Editing an antibody Fv against a Clostridioides DUF6877 family protein

The site on this DUF6877 family protein from Clostridioides posed a problem of mixed chemistry. Its largely helical surface carried aromatic and aliphatic side chains, which favor burial, among charged groups and amides, which are costly to bury without polar partners. The binder, an antibody Fv, had to accommodate both kinds. Nothing was measured in a lab: every structure and every outcome was a computational prediction.

Target sequence: MKNKVEINNIQQLNDALNKYNIPFDVLSDIDRRICGWMATGGNEDDAYIKQQYRYVEKFINLFCD

Starting Fv: VH: QVQLQESGAGLVKPSETLSLTCGVAGGYFILNPWSWIRQPPGKGLEWIGEIDDDGSTNYNPSLKSRVTISVDTSKSQFSLKLSSVTAADTAVYYCARDDHYGGEHSSFDYWGQGTLVTVSS VL: DIQMTQSPSILSASVGDRVTITCRASQSIGIYLAWYQQKPGKAPTLVIYDTFLLQSGVPSRFSGTESGTEFTLTISSLQPDDFATYYCQQYESYPYTFGQGTKLEIK

Predicted structure:
């Protein structure tokens, strides 16, 4: 059983993106949503950002390793 | 990019079952939920329901007794069946991708072109 | 079900005008509001999601704001490509619901 990746902050997100091969399409989608959210005055602790972490976790669990 | 395409019969007789399939190209099919949305001619939009990759569904309560949405992850397809149709079910039917990233709150970022289904004798 | 009420139903405007379209939710929906543009014979396209965020490829003349349960789509300087029907959609809770639409026409 593979270990579940756990992402709860931006540093852990960056660590995961450096560790796993994430296709450009997925990276681009995540980046657009995170950058867009921050541009509206949002912050990295918001539920919207944590939703992006769950997306990356799901991708890694299904397609990496 | 993600591309969606609806297919199925455009004419259905009253009391029969409307059946549509949406094929998905590009993207990663099992990452997102998928929805059916319909629009009667000249009218607004109604969300029918959604399905996740594990087969879990959420249906609009107004249609729940007549709706079945299913998924075939091996073909990157999902489908709609709407039973006991009447003229009120005449609409353009769209498939769409939920932009749902690990949560419960989804808008629809990619849509199929739509297919008109007419319920007529 | 959360009702979404759009106003006006029809809006006549000229190229270059600043236009606003309003959508009111029957209860609190947080930020979970999207705007769609639809041209005749075409599928809707996402313009704004999560109240404020421009979808990729959407011109910066489009913006979204909110005050409580009222949500506003603004086009700062109307262009010919912007004449279409606009729908809001809430996705705070099931069932997801749409406003009845606002048709934006050439004056």
């Amino acid at each position: 059983m593979k270990n579940k990746v756990e992402i709860n902050n931006i540093q852990q997100l960056n660590d995961a993106l450096n560790k796993y091969n994430i296709p450009f399409d997925v990276l681009s989608d995540i980046d657009r949503r995170i950058c867009g959210w921050m541009a509206t005055g949002g912050n990295e602790d918001d539920a919207y950002i944590k939703q992006q972490y769950r997306y990356v976790e799901k991708f890694i669990n299904l397609f990496c390793d | 990019q993600v591309q969606l395409q609806e297919s199925g019969a455009g004419l259905v007789k009253p009391s029969e079952t409307l059946s549509l399939t949406c094929g998905v190209a590009g993207g990663y099919f099992i990452l997102n939920p998928w929805s059916w949305i319909r629009q009667p001619p000249g009218k607004g939009l109604e969300w029918i329901g959604e399905i996740d990759d594990d087969g879990s569904t959420n249906y609009n309560p107004s249609l729940k007794s007549r709706v079945t949405i299913s998924v075939d992850t091996s073909k990157s397809q999902f489908s709609l069946k709407l039973s006991s149709v009447t003229a009120a079910d005449t609409a353009v039917y769209y498939c769409a991708r939920d932009d749902h990233y690990g949560g419960e709150h989804s808008s629809f970022d990619y849509w199929g072109q739509g297919t008109l289904v007419t319920v007529s004798s | 079900d959360i009702q979404m009420t759009q106003s006006p139903s029809i809006l006549s405007a000229s190229v270059g005008d600043r236009v606003t379209i309003t959508c009111r939710a029957s209860q609190s929906i947080g930020i979970y509001l999207a705007w769609y543009q639809q041209k005749p014979g075409k599928a809707p396209t996402l313009v704004i999601y999560d109240t404020f965020l421009l979808q990729s490829g959407v011109p910066s003349r489009f913006s979204g704001t909110e005050s409580g349960t009222e949500f506003t789509l603004t086009i700062s300087s109307l262009q010919p490509d912007d004449f279409a029907t606009y729908y809001c959609q809430q996705y705070e809770s099931y069932p997801y619901t749409f406003g009845q639409g606002t048709k934006l026409e050439i004056k």

Residues are numbered sequentially along each chain, not by an antibody scheme, and binder residues are marked heavy or light. A script chose the edits and made each mutant from the running best, initially the starting Fv.

In a word, the prediction for heavy Tyr28→Lys + light Asp50→Ser was worse. Heavy Tyr28, in CDR-H1, had rested on a hydrophobic patch formed by target Pro23, Val26, Phe59 and Phe63, while light Asp50, in CDR-L2, lay against target Tyr48. The mutant could not be placed reliably on the target. A charged lysine was plausibly a poor substitute for a ring on that patch, but either edit could have been responsible, and neither was kept.

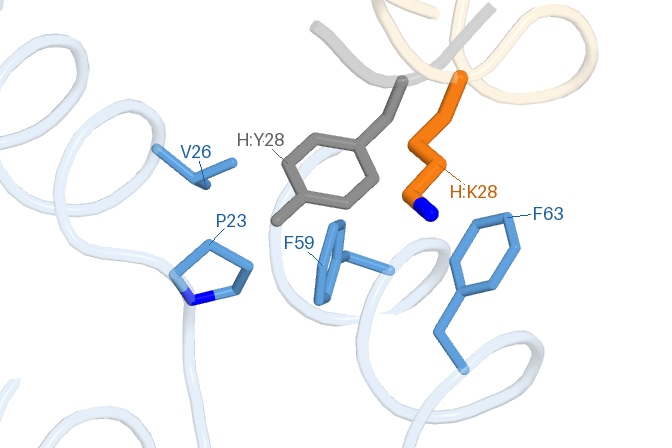
Heavy Tyr28→Lys beside target Pro23, Val26, Phe59 and Phe63, with the old side chain in gray, the new one in orange and target residues in blue. Throughout, dashed lines are the polar contacts of just the one model drawn; the text goes by what most predictions agree on, which may be fewer bonds.

The heavy Tyr101→Ile mutant was built from the running best and was predicted to bind about as strongly. In CDR-H3, isoleucine preserved the tyrosine's contact with target Tyr55 but not its backbone hydrogen bond to target Gln51. Elsewhere, a backbone hydrogen bond formed between light Leu54 and target Arg32, and another vanished between heavy Ile30 and target Lys58. The aromatic ring appeared dispensable here, but with no gain the edit was set aside.

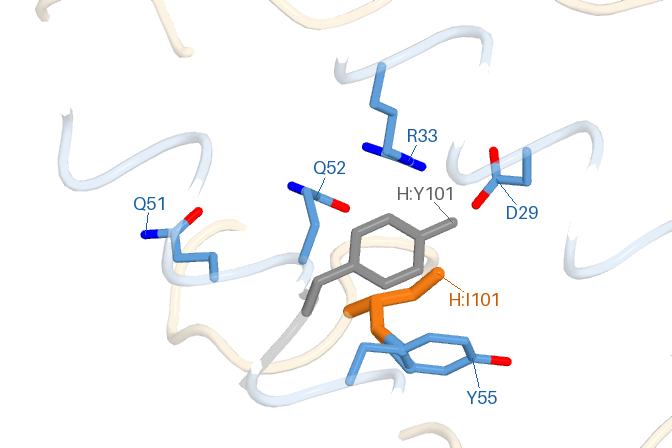
Heavy Tyr101→Ile with target Asp29, Arg33, Gln51, Gln52 and Tyr55.

Summary for heavy Ile30→Val + heavy Asn32→Ile: a predicted setback. In CDR-H1, heavy Ile30 had leaned on target Leu62 and Phe63 and made a backbone hydrogen bond to target Lys58, whereas heavy Asn32 only grazed target Tyr55. The edits shortened one hydrophobic side chain and replaced a small amide with a branched hydrocarbon. No trustworthy complex emerged, so the contacts could not show which change did the harm. Both were dropped.

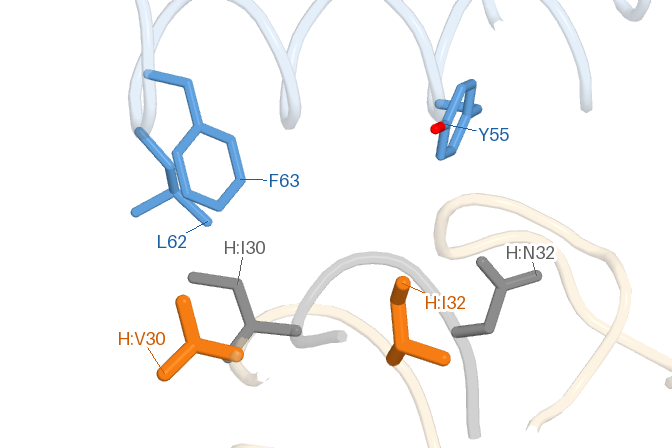
Heavy Ile30→Val + heavy Asn32→Ile near target Tyr55, Leu62 and Phe63.

In silico, heavy Gly103→Ser was expected to leave affinity about where it was. The CDR-H3 glycine had made no consistent contact, and serine both touched target Gln51 and hydrogen-bonded to it. Such a bond replaces bonds to water, and giving up glycine restricts the backbone, so benefit and cost may have cancelled. The running best stayed the same.

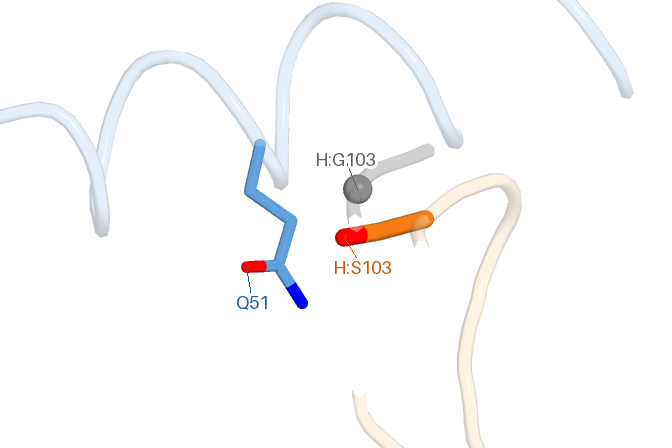
Heavy Gly103→Ser next to target Gln51.

Predicted affinity following heavy Leu31→Glu + light Ser56→Glu turned out lower. Heavy Leu31, in CDR-H1, had nestled among target Tyr55, Lys58, Phe59 and Phe63, and light Ser56, in CDR-L2, had lain against target Arg32. Although both positions had a positively charged neighbor on the target, the mutant with glutamates there had no dependable binding geometry. Burying a carboxylate among aromatic rings was a likely penalty, though the pair did not isolate it. Neither edit was carried forward.

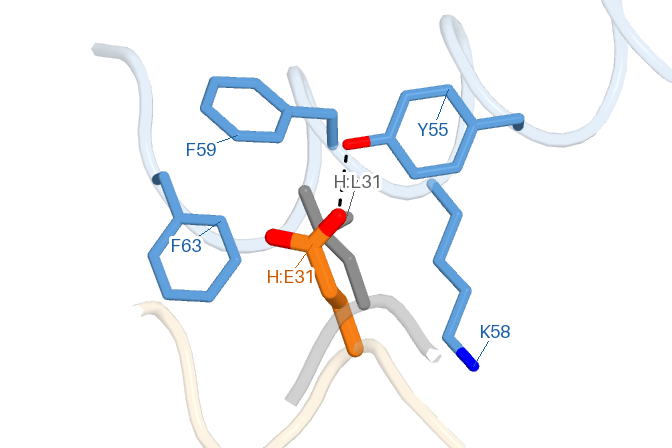
Heavy Leu31→Glu with target Tyr55, Lys58, Phe59 and Phe63.

Summed up in one word, the computed effect of heavy Asn32→Tyr was neutral. Where asparagine had only brushed target Tyr55, tyrosine settled against it and formed a hydrogen bond. Light Ile31 also reached target Tyr48 and light Tyr49 reached target Arg33, but the backbone bond from heavy Ile30 to target Lys58 was lost. The larger residue seemed to be accommodated without net benefit, and it was not adopted.

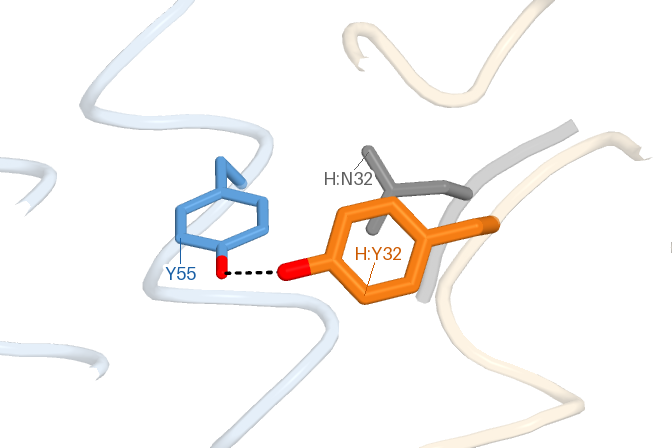
Heavy Asn32→Tyr beside target Tyr55.

Built from the running best, the heavy Asp99→Ser + heavy Tyr101→Thr mutant was modelled as the stronger binder. Both CDR-H3 positions gave up contacts. Heavy Asp99 had formed a salt bridge with target Arg33, which serine hardly reached, and threonine only skimmed target Tyr55 and lacked the backbone bond to target Gln51. Heavy Tyr28 also lost touch with target Val26, as did light Leu53 with target Gly36. Between the edited positions, however, heavy His100 now lay against target Arg33 and Tyr55 and hydrogen-bonded to target Gln52. Smaller neighbors may have let it settle onto the surface, although neither edit could be credited alone. This mutant became the running best.

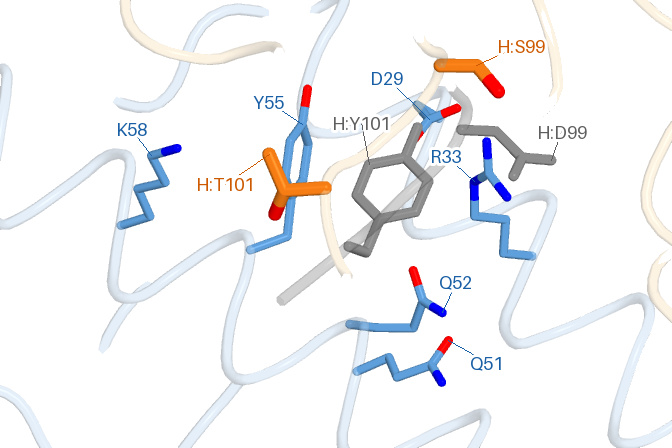
Heavy Asp99→Ser + heavy Tyr101→Thr with target Asp29, Arg33, Gln51, Gln52, Tyr55 and Lys58.

Summary for heavy Ile30→Glu: a computed improvement. Isoleucine had rested on target Leu62 and Phe63, while glutamate made only glancing contact with these and with target Lys58. Heavy Asn32 gained a hydrogen bond to target Tyr55, and light Leu54 a backbone bond to target Arg32. Longer-range attraction to the lysine or a small shift in how the Fv sat might have helped, but the glutamate formed no salt bridge and its own contacts did not explain the gain. The edit joined the running best.

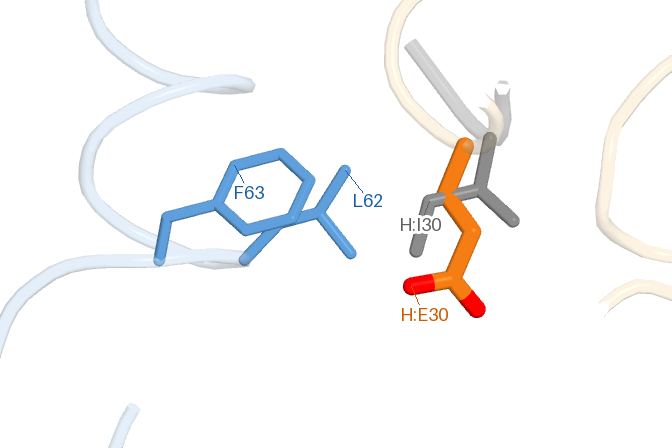
Heavy Ile30→Glu near target Leu62 and Phe63.

In silico, heavy Tyr28→Val + heavy Asn32→Phe was expected to lower affinity sharply. The edits removed the ring that covered target Pro23, Phe59 and Phe63, along with the amide that now hydrogen-bonded to target Tyr55. The mutant's position on the target was left uncertain. Valine has less reach than tyrosine and phenylalanine lacks a polar group, so either or both could have mattered. The pair was discarded.

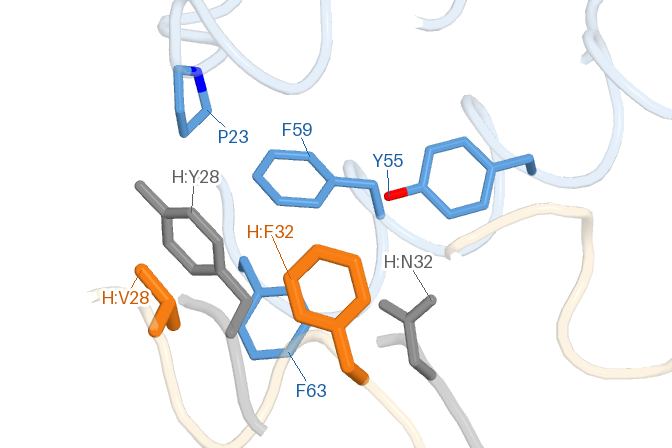
Heavy Tyr28→Val + heavy Asn32→Phe with target Pro23, Tyr55, Phe59 and Phe63.

Modelled affinity following light Tyr32→His turned out far lower. This CDR-L1 tyrosine had hydrogen-bonded to target Gln51, whereas histidine held no lasting contact with the target. The shorter side chain probably could not span the gap that the phenol had bridged. A new hydrogen bond from heavy His100 to target Asp29 did not compensate, and the tyrosine was retained.

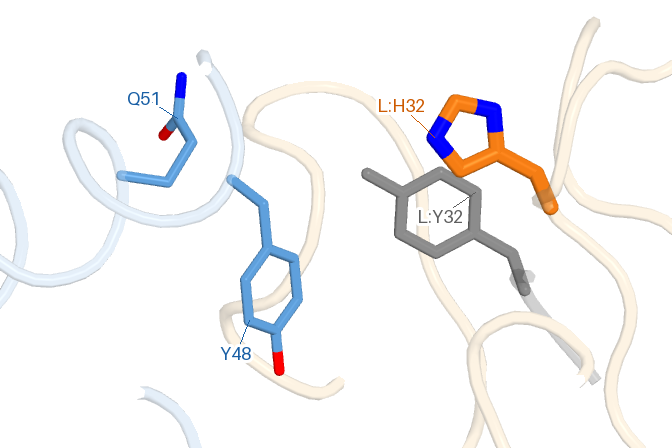
Light Tyr32→His beside target Tyr48 and Gln51.

Put briefly, the prediction for heavy Tyr28→Gly was much worse. Glycine removed the whole side chain that had lain on target Pro23, Phe59 and Phe63, and no reliable complex was obtained. Made alone, this edit showed that the position mattered in its own right. Lost hydrophobic coverage was consistent with the lysine and valine mutants as well, and glycine may also have loosened the loop. The running best kept its tyrosine.

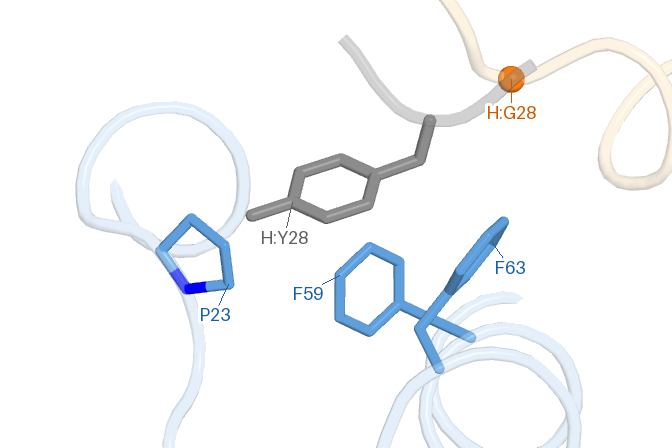
Heavy Tyr28→Gly with target Pro23, Phe59 and Phe63.

The light Ser56→Ala mutant, made from the running best, was computed to be neither appreciably stronger nor weaker. By then the serine only grazed target Arg32, and alanine did likewise. The backbone bond between light Leu54 and that arginine disappeared at no evident cost, suggesting that neither it nor the serine hydroxyl contributed much. The edit was not kept.

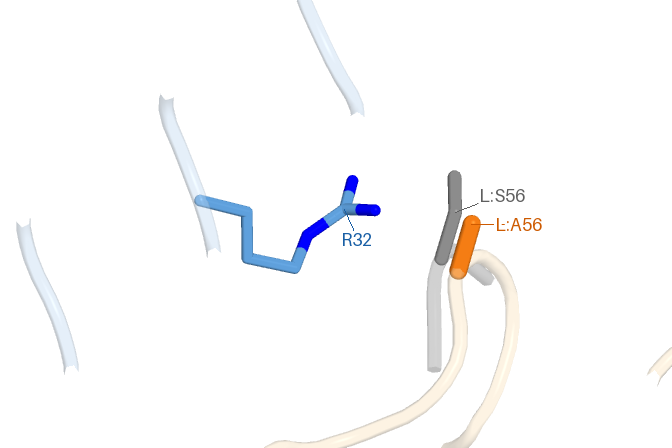
Light Ser56→Ala next to target Arg32.

Summary for heavy His100→Gln + heavy Thr101→Gly: a predicted improvement. In the running best, the histidine simply rested on target Tyr55 and the threonine had no regular partner. Glutamine kept that contact, lay along target Arg33 and hydrogen-bonded to target Asp29, Gln51 and Gln52. Glycine lightly touched target Tyr55, to which heavy Asn32 lost its hydrogen bond. A flexible amide that both donates and accepts hydrogen bonds plausibly suited this polar cluster, and glycine may have given the loop freedom to present it. Their contributions were not separated, and both edits entered the running best.

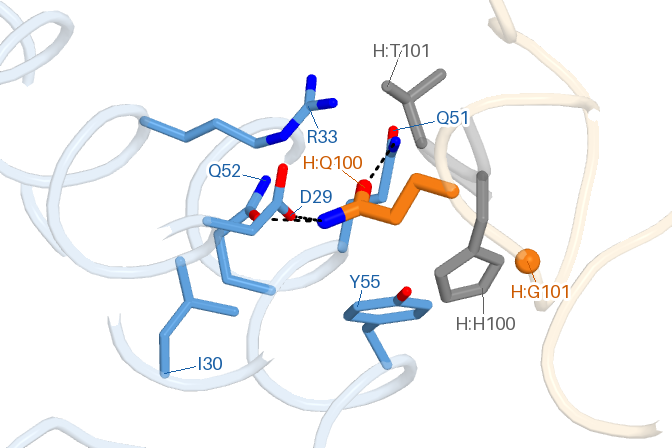
Heavy His100→Gln + heavy Thr101→Gly with target Asp29, Arg33, Gln51, Gln52 and Tyr55.

In silico, heavy Asp53→Glu was not expected to alter affinity much. The longer CDR-H2 acid maintained the salt bridge to target Lys58, but neighboring heavy Asp52 lost its own, while light Tyr49 gained contact with target Arg32. The lysine still had a carboxylate partner, which may have been sufficient. The aspartate stayed.

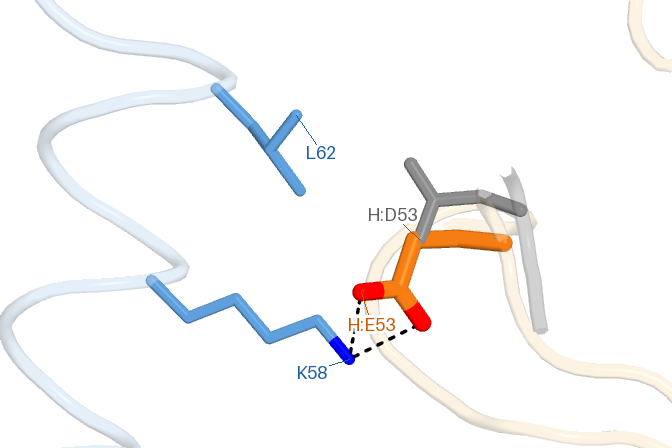
Heavy Asp53→Glu near target Lys58 and Leu62.

Computed affinity following heavy Gln100→Leu + light Phe52→Ser turned out much lower. Leucine still met target Tyr55 and made a backbone bond to target Arg33, but the glutamine's bonds to target Asp29, Gln51 and Gln52 were gone. In CDR-L2, light Phe52 had covered target Gly36 and Thr40, and serine found no stable contact. Light Tyr49 gained a hydrogen bond to target Asp29. Because a polar network and a nonpolar contact were removed together, the loss could not be assigned to either, and both edits were rejected.

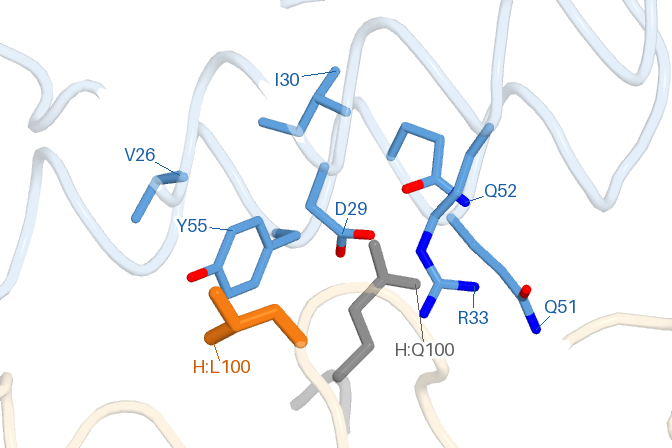
Heavy Gln100→Leu with target Asp29, Arg33, Gln51, Gln52 and Tyr55.

The best design overall carried heavy Ile30→Glu + heavy Asp99→Ser + heavy His100→Gln + heavy Tyr101→Gly, the glycine having arrived by way of threonine. Its light chain was unchanged. It was predicted to be far better than the starting Fv, and its interface was modelled with confidence.

Final Fv: VH: QVQLQESGAGLVKPSETLSLTCGVAGGYFELNPWSWIRQPPGKGLEWIGEIDDDGSTNYNPSLKSRVTISVDTSKSQFSLKLSSVTAADTAVYYCARDSQGGGEHSSFDYWGQGTLVTVSS VL: DIQMTQSPSILSASVGDRVTITCRASQSIGIYLAWYQQKPGKAPTLVIYDTFLLQSGVPSRFSGTESGTEFTLTISSLQPDDFATYYCQQYESYPYTFGQGTKLEIK

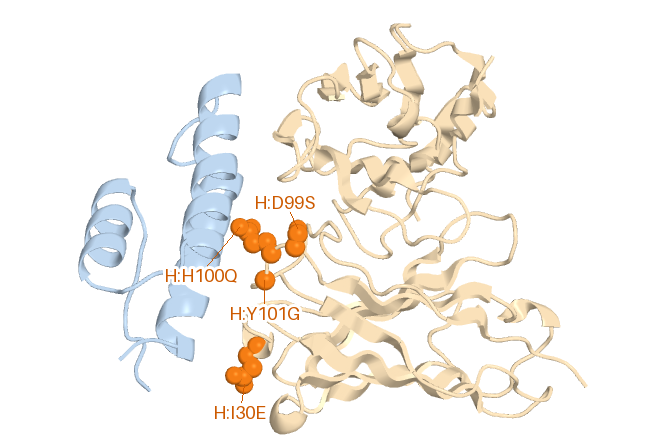
The whole final complex, with the target in pale blue, the binder in pale orange and the side chains that differ from the start as orange spheres.

Against this target, the predictions favored hydrophobic cover from CDR-H1: a large ring at heavy 28 over target Pro23, Phe59 and Phe63 and, on the evidence of a paired edit, leucine at heavy 31 against target Tyr55, Lys58 and Phe59. At heavy 30, by contrast, they preferred glutamate to isoleucine. Acids at heavy 52 and 53 paired with target Lys58, and either acid served at heavy 53. In CDR-H3 they favored glutamine at heavy 100, flanked by small uncharged residues and bonded to target Asp29, Gln51 and Gln52.

On the light chain they strongly favored tyrosine over histidine at position 32, which ended up against target Tyr48. The final interface also placed light Ile31 on target Trp37 and Tyr48, light Phe52 on target Gly36 and Thr40, and light Tyr49 and Leu53 along target Arg33, with light Asp50 bonded to target Arg33 and Tyr48, although none of these was edited alone. The predictions argued against shrinking heavy Tyr28 or light Tyr32 and, less certainly, against putting charge at heavy 28 or 31 or stripping out the amide of heavy Gln100 and the ring of light Phe52. An added hydrogen bond, as at heavy 32 or 103, was not in itself enough to raise predicted affinity.